The surface to be covered by the binder is made mostly of loops, with a little strand and helix, and it mixes aromatic, aliphatic and polar side chains. It belongs to a calcineurin-like phosphoesterase domain-containing protein from Bacillota.

The target sequence is: MIYFTSDLHLGYQKVIKNRNRSFDSVEEMNETLIANYNSRITPKDTVYLLGDLTQKLEPKEANSLLARLNGKKTLLIGNHDKYKKYDAKIFKEMCDYKYLTDKEVPIALMHYPILAWNRYQHGSMMLHGHIHSTGEYNEANREKGIRRYDVGIDANHFFPVSLDEILEFFGIN

The starting minibinder, 73 residues long, is: MKRYGIEYEYKKKGGELIITALDEDDNKKLIMIVFNDLPEEKVLDIYNEITKQPTFDEVVEVGDELIPKYLNQ

Predicted starting complex, target first:
Amino acid sequence: MIYFTSDLHLGYQKVIKNRNRSFDSVEEMNETLIANYNSRITPKDTVYLLGDLTQKLEPKEANSLLARLNGKKTLLIGNHDKYKKYDAKIFKEMCDYKYLTDKEVPIALMHYPILAWNRYQHGSMMLHGHIHSTGEYNEANREKGIRRYDVGIDANHFFPVSLDEILEFFGIN
Amino acid sequence: MKRYGIEYEYKKKGGELIITALDEDDNKKLIMIVFNDLPEEKVLDIYNEITKQPTFDEVVEVGDELIPKYLNQ
Repeated sequence: MIYFTSDLHLGYQKVIKNRNRSFDSVEEMNETLIANYNSRITPKDTVYLLGDLTQKLEPKEANSLLARLNGKKTLLIGNHDKYKKYDAKIFKEMCDYKYLTDKEVPIALMHYPILAWNRYQHGSMMLHGHIHSTGEYNEANREKGIRRYDVGIDANHFFPVSLDEILEFFGIN
Repeated sequence: MKRYGIEYEYKKKGGELIITALDEDDNKKLIMIVFNDLPEEKVLDIYNEITKQPTFDEVVEVGDELIPKYLNQ
């Protein structure tokens, strides 16, 4: 199966208050986010991580947390990722942009939202993170006929989202 | 260029023209615009219009209105 998530911000205490995440500590947040992730994603699954996985962590601690995430992981680099310090063995690939062509529709992937992406007029989707939306953004895009989706955990109830769930969200058969 | 505390940059990468908007406060409201199949002149017209907006939300809203119009021409 194929999954997407972003903006975990593992280790960053201030994200709890700044984004009204319902956690009492950064340690509780880290454990809950990893548990939620691994409850959906198995080691054989494909995962696109659309950036900002950790923030304000020493490399050793960041890599320890990231190594616990299941699946064949591709990182779309976010502005808070110290990606040069991430253990490269954790990821199948790290990149700034990716365009998938072997799915029901083409999919543009980037940490940042895109206003016009490849094959936009041909029904392609744009998946991103970064903006920490809480769900209204995704609904508004769907209502406008715009196939742009924030896969960040704040918009997805602190869980990763599957490709099938996003396709169902946009009514793509 | 800067407007309303938002730093704008555009560059060409591969066959795509990319416009990057950075919030001066580093508040994580970056908007990446990737244009494919549009002439640079049309991309610059969109760039000039979105950079008039005072907030990231308005940049996205105006872009969402303008881009389909240019692609349908």

Every structure and outcome described here is computed, not measured. Each step mutates the parent, meaning the best design so far, and a mutation is carried forward only if its variant comes out ahead. The starting design has no reliably predicted placement on the target, so its residues have no contacts we can assign.

Step 1 is K29V, which replaces a long, charged lysine in the binder's fourth strand with a compact valine. The variant comes out about level in the prediction. Valine generally suits strands, but the binder's placement stays uncertain.

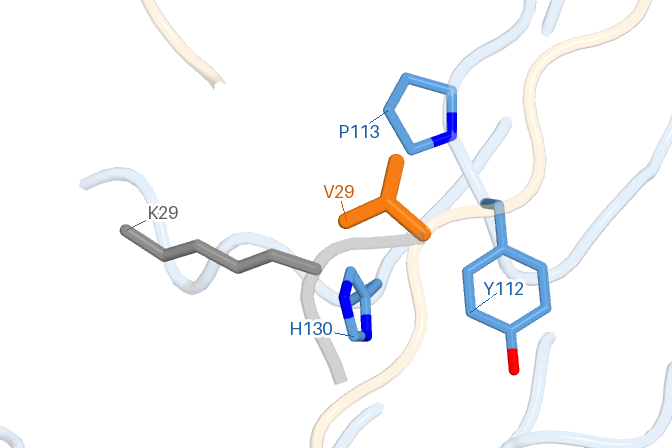
K29V, with the old side chain in gray, the new one in orange, and target Tyr112, Pro113 and His130 in blue. The close-ups each come from a single predicted structure, whose polar contacts are dashed; the text goes by what most predictions agree on, which may be fewer bonds.

Step 2, K28I, swaps the neighboring lysine for a branched, hydrophobic isoleucine. The prediction puts it roughly even with the parent, and no dependable interface appears.

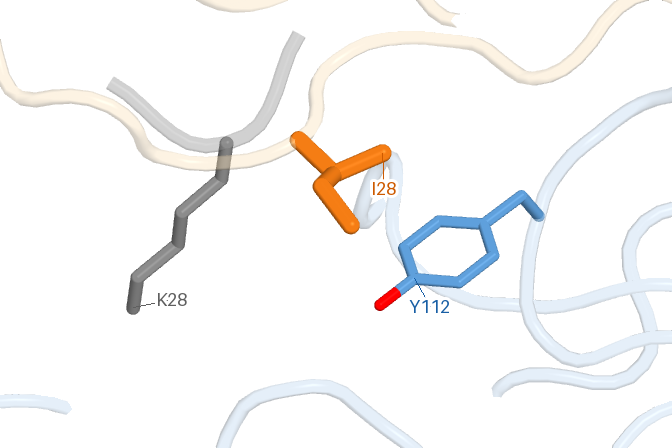
K28I, shown with target Tyr112.

Step 3 makes P68M, exchanging a proline in the binder's second helix for methionine. The two designs roughly tie. Methionine is usually easier to fit into a helix, yet this alone does not settle where the binder sits.

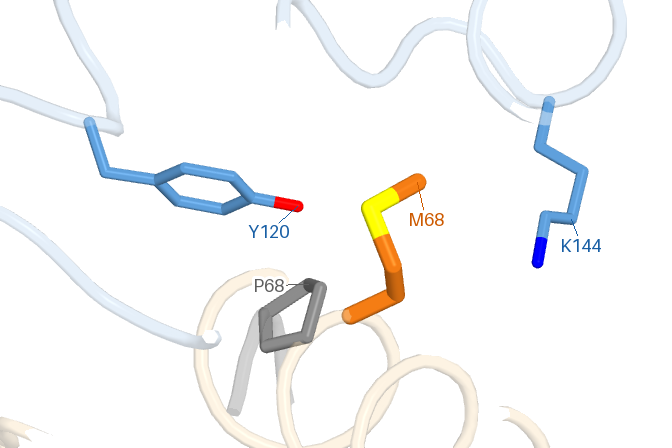
P68M, shown with target Tyr120 and Lys144.

Step 4 returns to the fourth strand with K29Q, removing the charge while keeping a polar side chain. Again the prediction is essentially unchanged, with the docking unresolved.

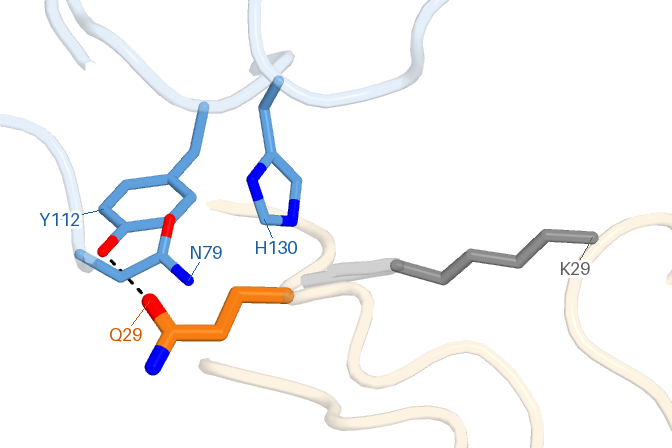
K29Q, shown with target Asn79, Tyr112 and His130.

Step 5 combines L71H and N72F, placing two rings at the end of the second helix. The pair comes out behind in the prediction. There are no trustworthy contacts to explain why, and the two effects cannot be separated.

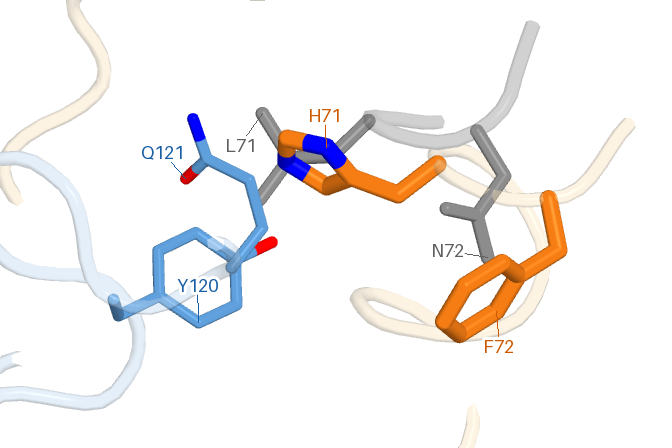
L71H and N72F, shown with target Tyr120 and Gln121.

Step 6 makes the same helix more hydrophobic through D64L and P68I. This variant falls behind the parent. It too lacks a clear placement, and either mutation could be responsible.

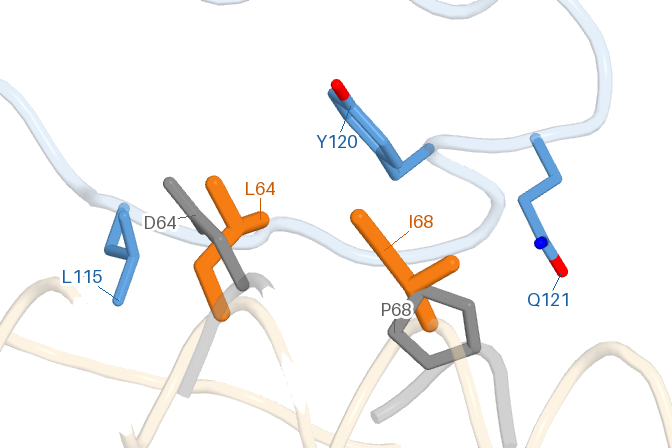
D64L and P68I, shown with target Leu115, Tyr120 and Gln121.

Step 7, K13R, trades one positive side chain for another in the binder's second strand. It finishes about level, and the interface remains undefined.

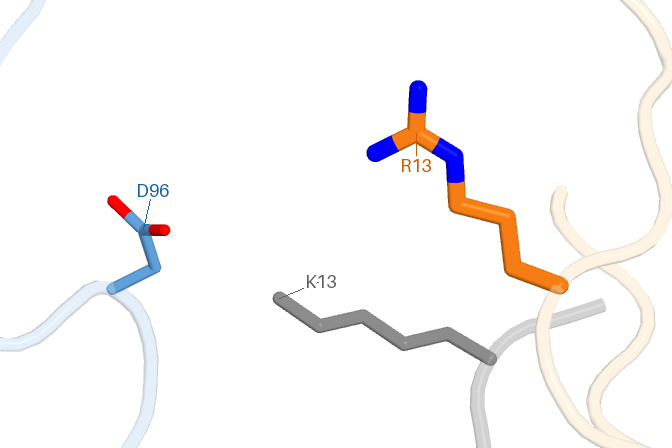
K13R, shown with target Asp96.

Step 8 is L30R, putting a charged arginine in place of a fourth-strand leucine. The prediction places it behind. Losing a hydrophobic side chain may be the cost, though there is no reliable model of the complex to confirm that.

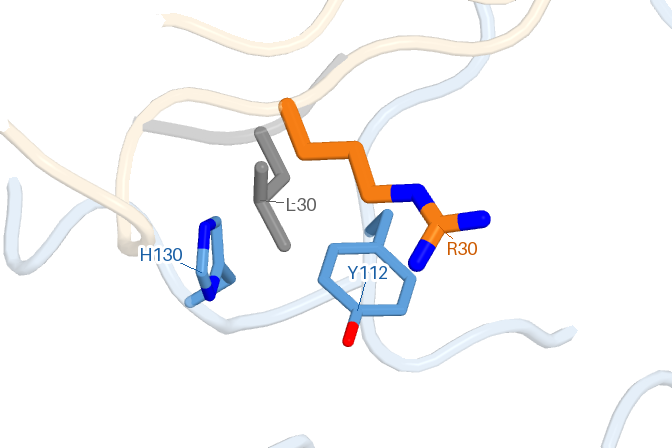
L30R, shown with target Tyr112 and His130.

Step 9 is V34N, putting a polar asparagine in place of a valine farther along that strand. It comes out ahead in the prediction and becomes the parent. The binder now has a credible position on the target, but its Asn34 makes no consistent contact there, so direct contacts do not explain the gain.

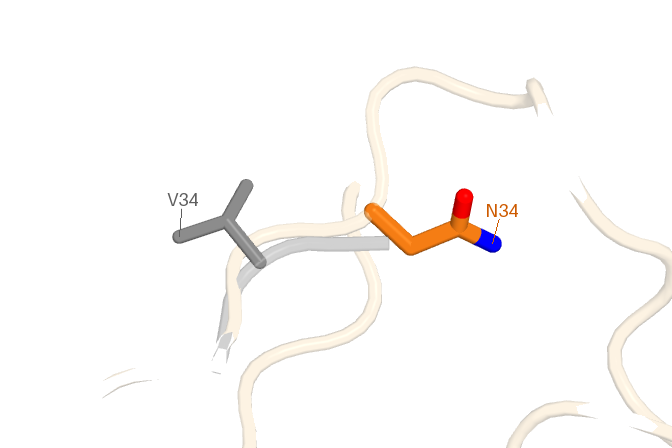
V34N, with no target residue near enough to be drawn.

Step 10 tests D64L alone. In the parent, binder Asp64 forms salt bridges from the second helix to target Lys144 and Arg148, and rests against target Ile146. The variant comes out far behind, and its placement becomes uncertain. Leucine is similar in size but cannot pair with positive charges, which suggests that the salt bridges help anchor the helix.

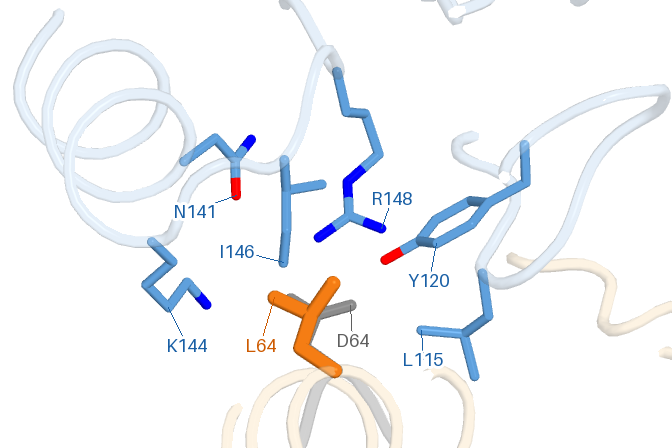
D64L, shown with target residues including Lys144, Ile146 and Arg148.

Step 11, L30F, enlarges binder Leu30, which lies against target Pro113 and Leu115. In the prediction it drops behind the parent. The binder no longer docks convincingly, perhaps because a rigid ring fits this spot less well than leucine does.

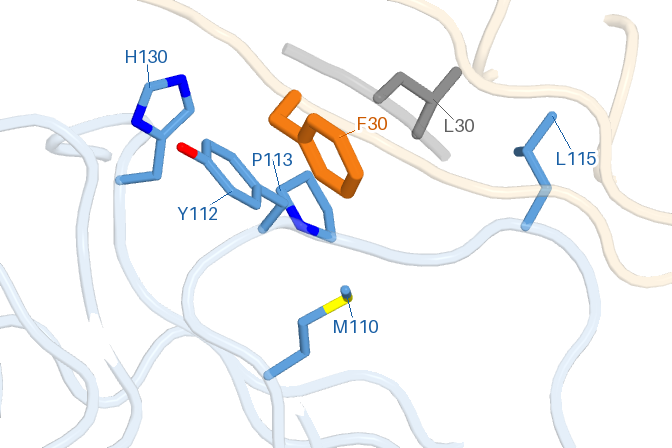
L30F, shown with target Met110, Tyr112, Pro113, Leu115 and His130.

Step 12 combines K29V and P68M. Binder Lys29 leans on target Tyr112 and His130 and has a backbone hydrogen bond to the latter, while binder Pro68 only grazes target Tyr120. The variant comes out far ahead in the prediction, and both mutations join V34N in the parent.

The binder shifts, bringing its Val29 against target Pro113 and Leu115 and its Met68 against target Ile146. Elsewhere, binder Asp26 gains a hydrogen bond to target Asn79 and a backbone hydrogen bond to target His130, and binder Lys28 settles against target Tyr112. Matching nonpolar side chains to nonpolar target residues is a plausible source of the gain, but neither mutation can claim it alone. Each made little difference in the starting design, so they may depend on each other, on V34N, or on both.

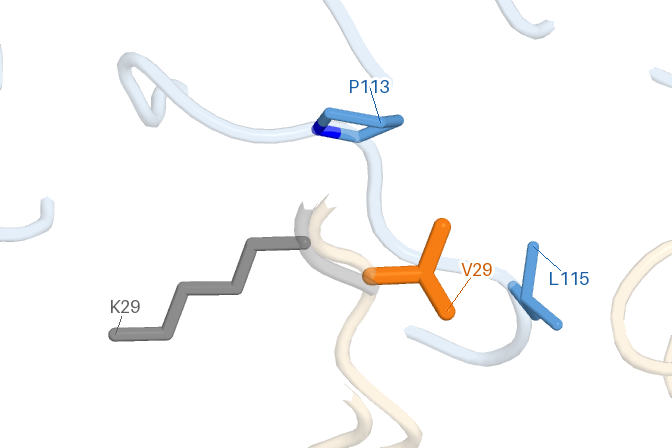
K29V, shown with target Pro113 and Leu115.

Step 13 makes L17Y in the binder's third strand, where Leu17 has no persistent contact with the target. The prediction puts the variant ahead, and the mutation is kept. Tyr17 does not engage the target consistently either, and binder Leu30 loses its contact with target Ile114. The interface offers no clear explanation, although an effect on the binder's own fold is possible.

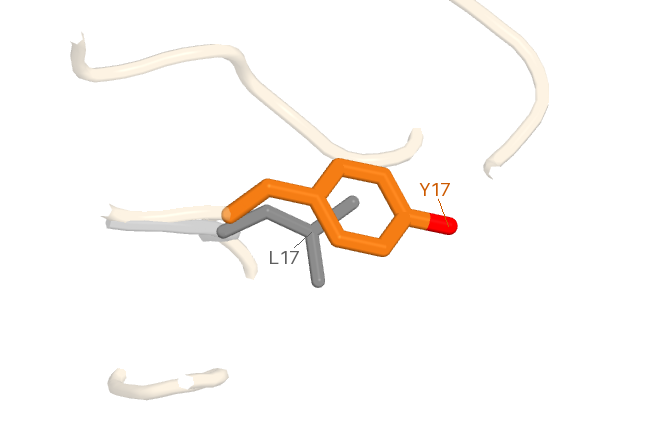
L17Y, with no target residue near enough to be drawn.

Step 14 is L30Q. Binder Leu30 now nestles against target Met110 and Tyr112, while its backbone hydrogen-bonds to the backbone of target Pro113 and Leu115. Glutamine comes out behind. It retains the backbone bonds and the Met110 contact but loses Tyr112, so a polar amide is probably a poorer partner for this hydrophobic patch.

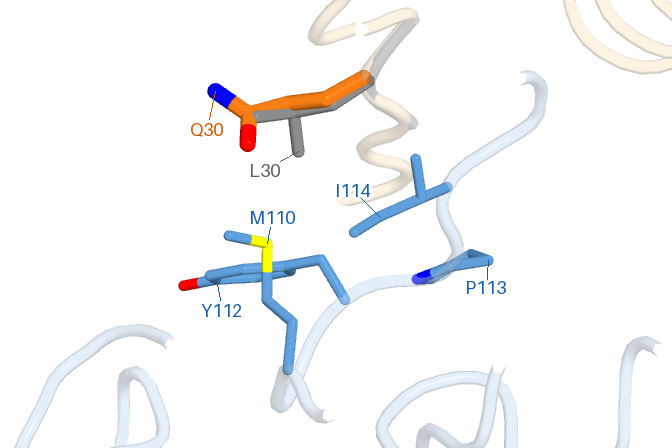
L30Q, shown with target Met110, Tyr112, Pro113 and Ile114.

Step 15, D26E, lengthens an acidic side chain in the fourth strand by one carbon. Binder Asp26 has a hydrogen bond to target Asn79 and a backbone hydrogen bond to target His130. The result is about level in the prediction, so the parent stays. Glu26 makes the same bonds, suggesting that either length is tolerated.

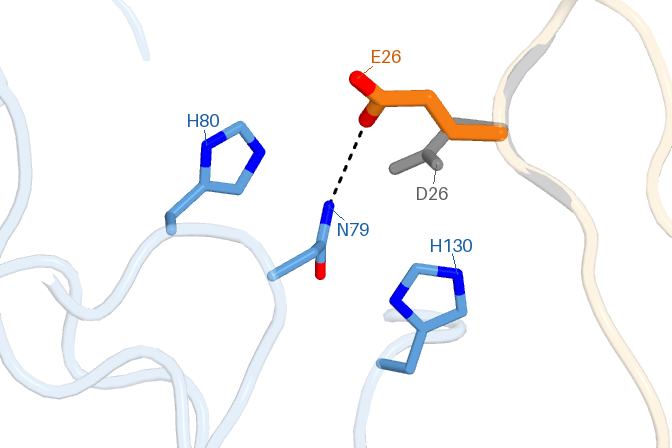
D26E, shown with target Asn79, His80 and His130.

Step 16 pairs L30F with D64V. In the parent, binder Leu30 touches target Met110 and Tyr112, while binder Asp64 touches target Ile146 and forms a salt bridge with target Arg148. The double mutant lands far behind in the prediction.

The binder shifts. Its Phe30 keeps the leucine's contacts and backbone bonds and adds target Ile114, but its Val64 meets target Leu115 instead of Ile146 and Arg148. Binder Ile67 also loses target Tyr120, and binder Met68 loses target Ile146. An extra contact on the strand apparently cannot offset a displaced helix. The missing salt bridge is a likely contributor, although L30F also fell behind on its own in an earlier parent.

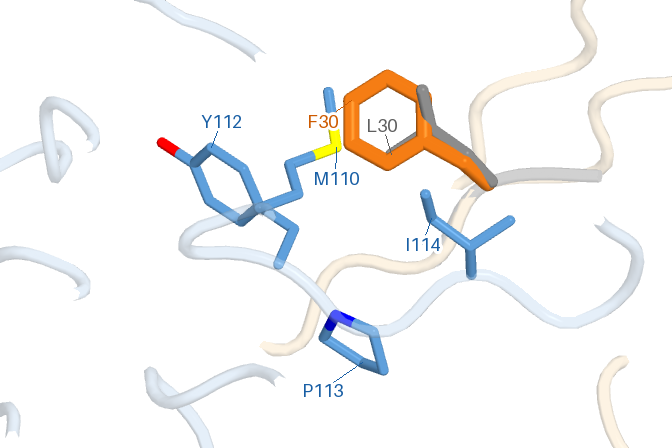
L30F, shown with target Met110, Tyr112, Pro113 and Ile114.

Step 17, L30W, puts the largest aromatic side chain where binder Leu30 meets target Met110 and Tyr112. It comes out far behind the parent. Trp30 only brushes target Pro113 and His130, and the position's backbone bonds to target Pro113 and Leu115 are gone. The indole is probably too bulky to let the strand lie close to the target loop.

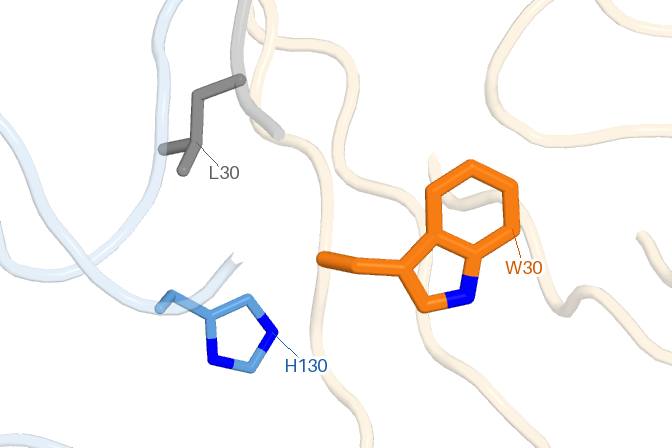
L30W, shown with target His130.

The best design overall is the one from step 13, carrying L17Y, K29V, V34N and P68M. It comes out far ahead of the start in the prediction, with a confidently modelled interface.

Its sequence is: MKRYGIEYEYKKKGGEYIITALDEDDNKVLIMINFNDLPEEKVLDIYNEITKQPTFDEVVEVGDELIMKYLNQ

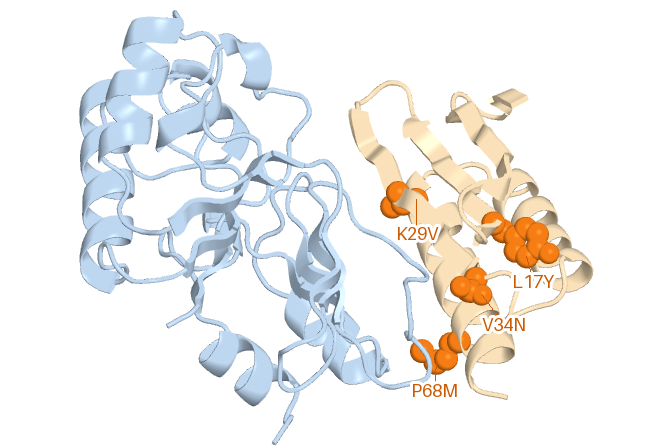
The final complex, with the target in pale blue, the binder in pale orange, and the side chains changed by L17Y, K29V, V34N and P68M as orange spheres.

Against this target, the predictions favor a binder strand that pairs backbone to backbone with a target loop: binder Leu30 with target Pro113 and Leu115, and binder Met32 with target Ala116. Nonpolar side chains at binder positions 29 to 33 cover that loop along with target Tyr97 and Met110. Leucine is preferred at position 30, where the charged, polar and aromatic replacements all fall behind. Around this core, binder Lys28 lies on target Tyr112, either aspartate or glutamate at binder position 26 bonds to target Asn79 and His130, and binder Asp37 bonds to target Gln121.

On the binder's second helix, the predictions favor aspartate at position 64, facing target Arg148, and hydrophobic Ile67, Met68 and Leu71, which together cover target Leu115, Ala116, Tyr120 and Ile146. Binder Val29 and Met68 are supported as a pair, while binder Asn34 and Tyr17 help without steady target contacts. The changes to avoid, as modelled, are added bulk or polarity at position 30 and a hydrophobic residue in place of the charge at position 64.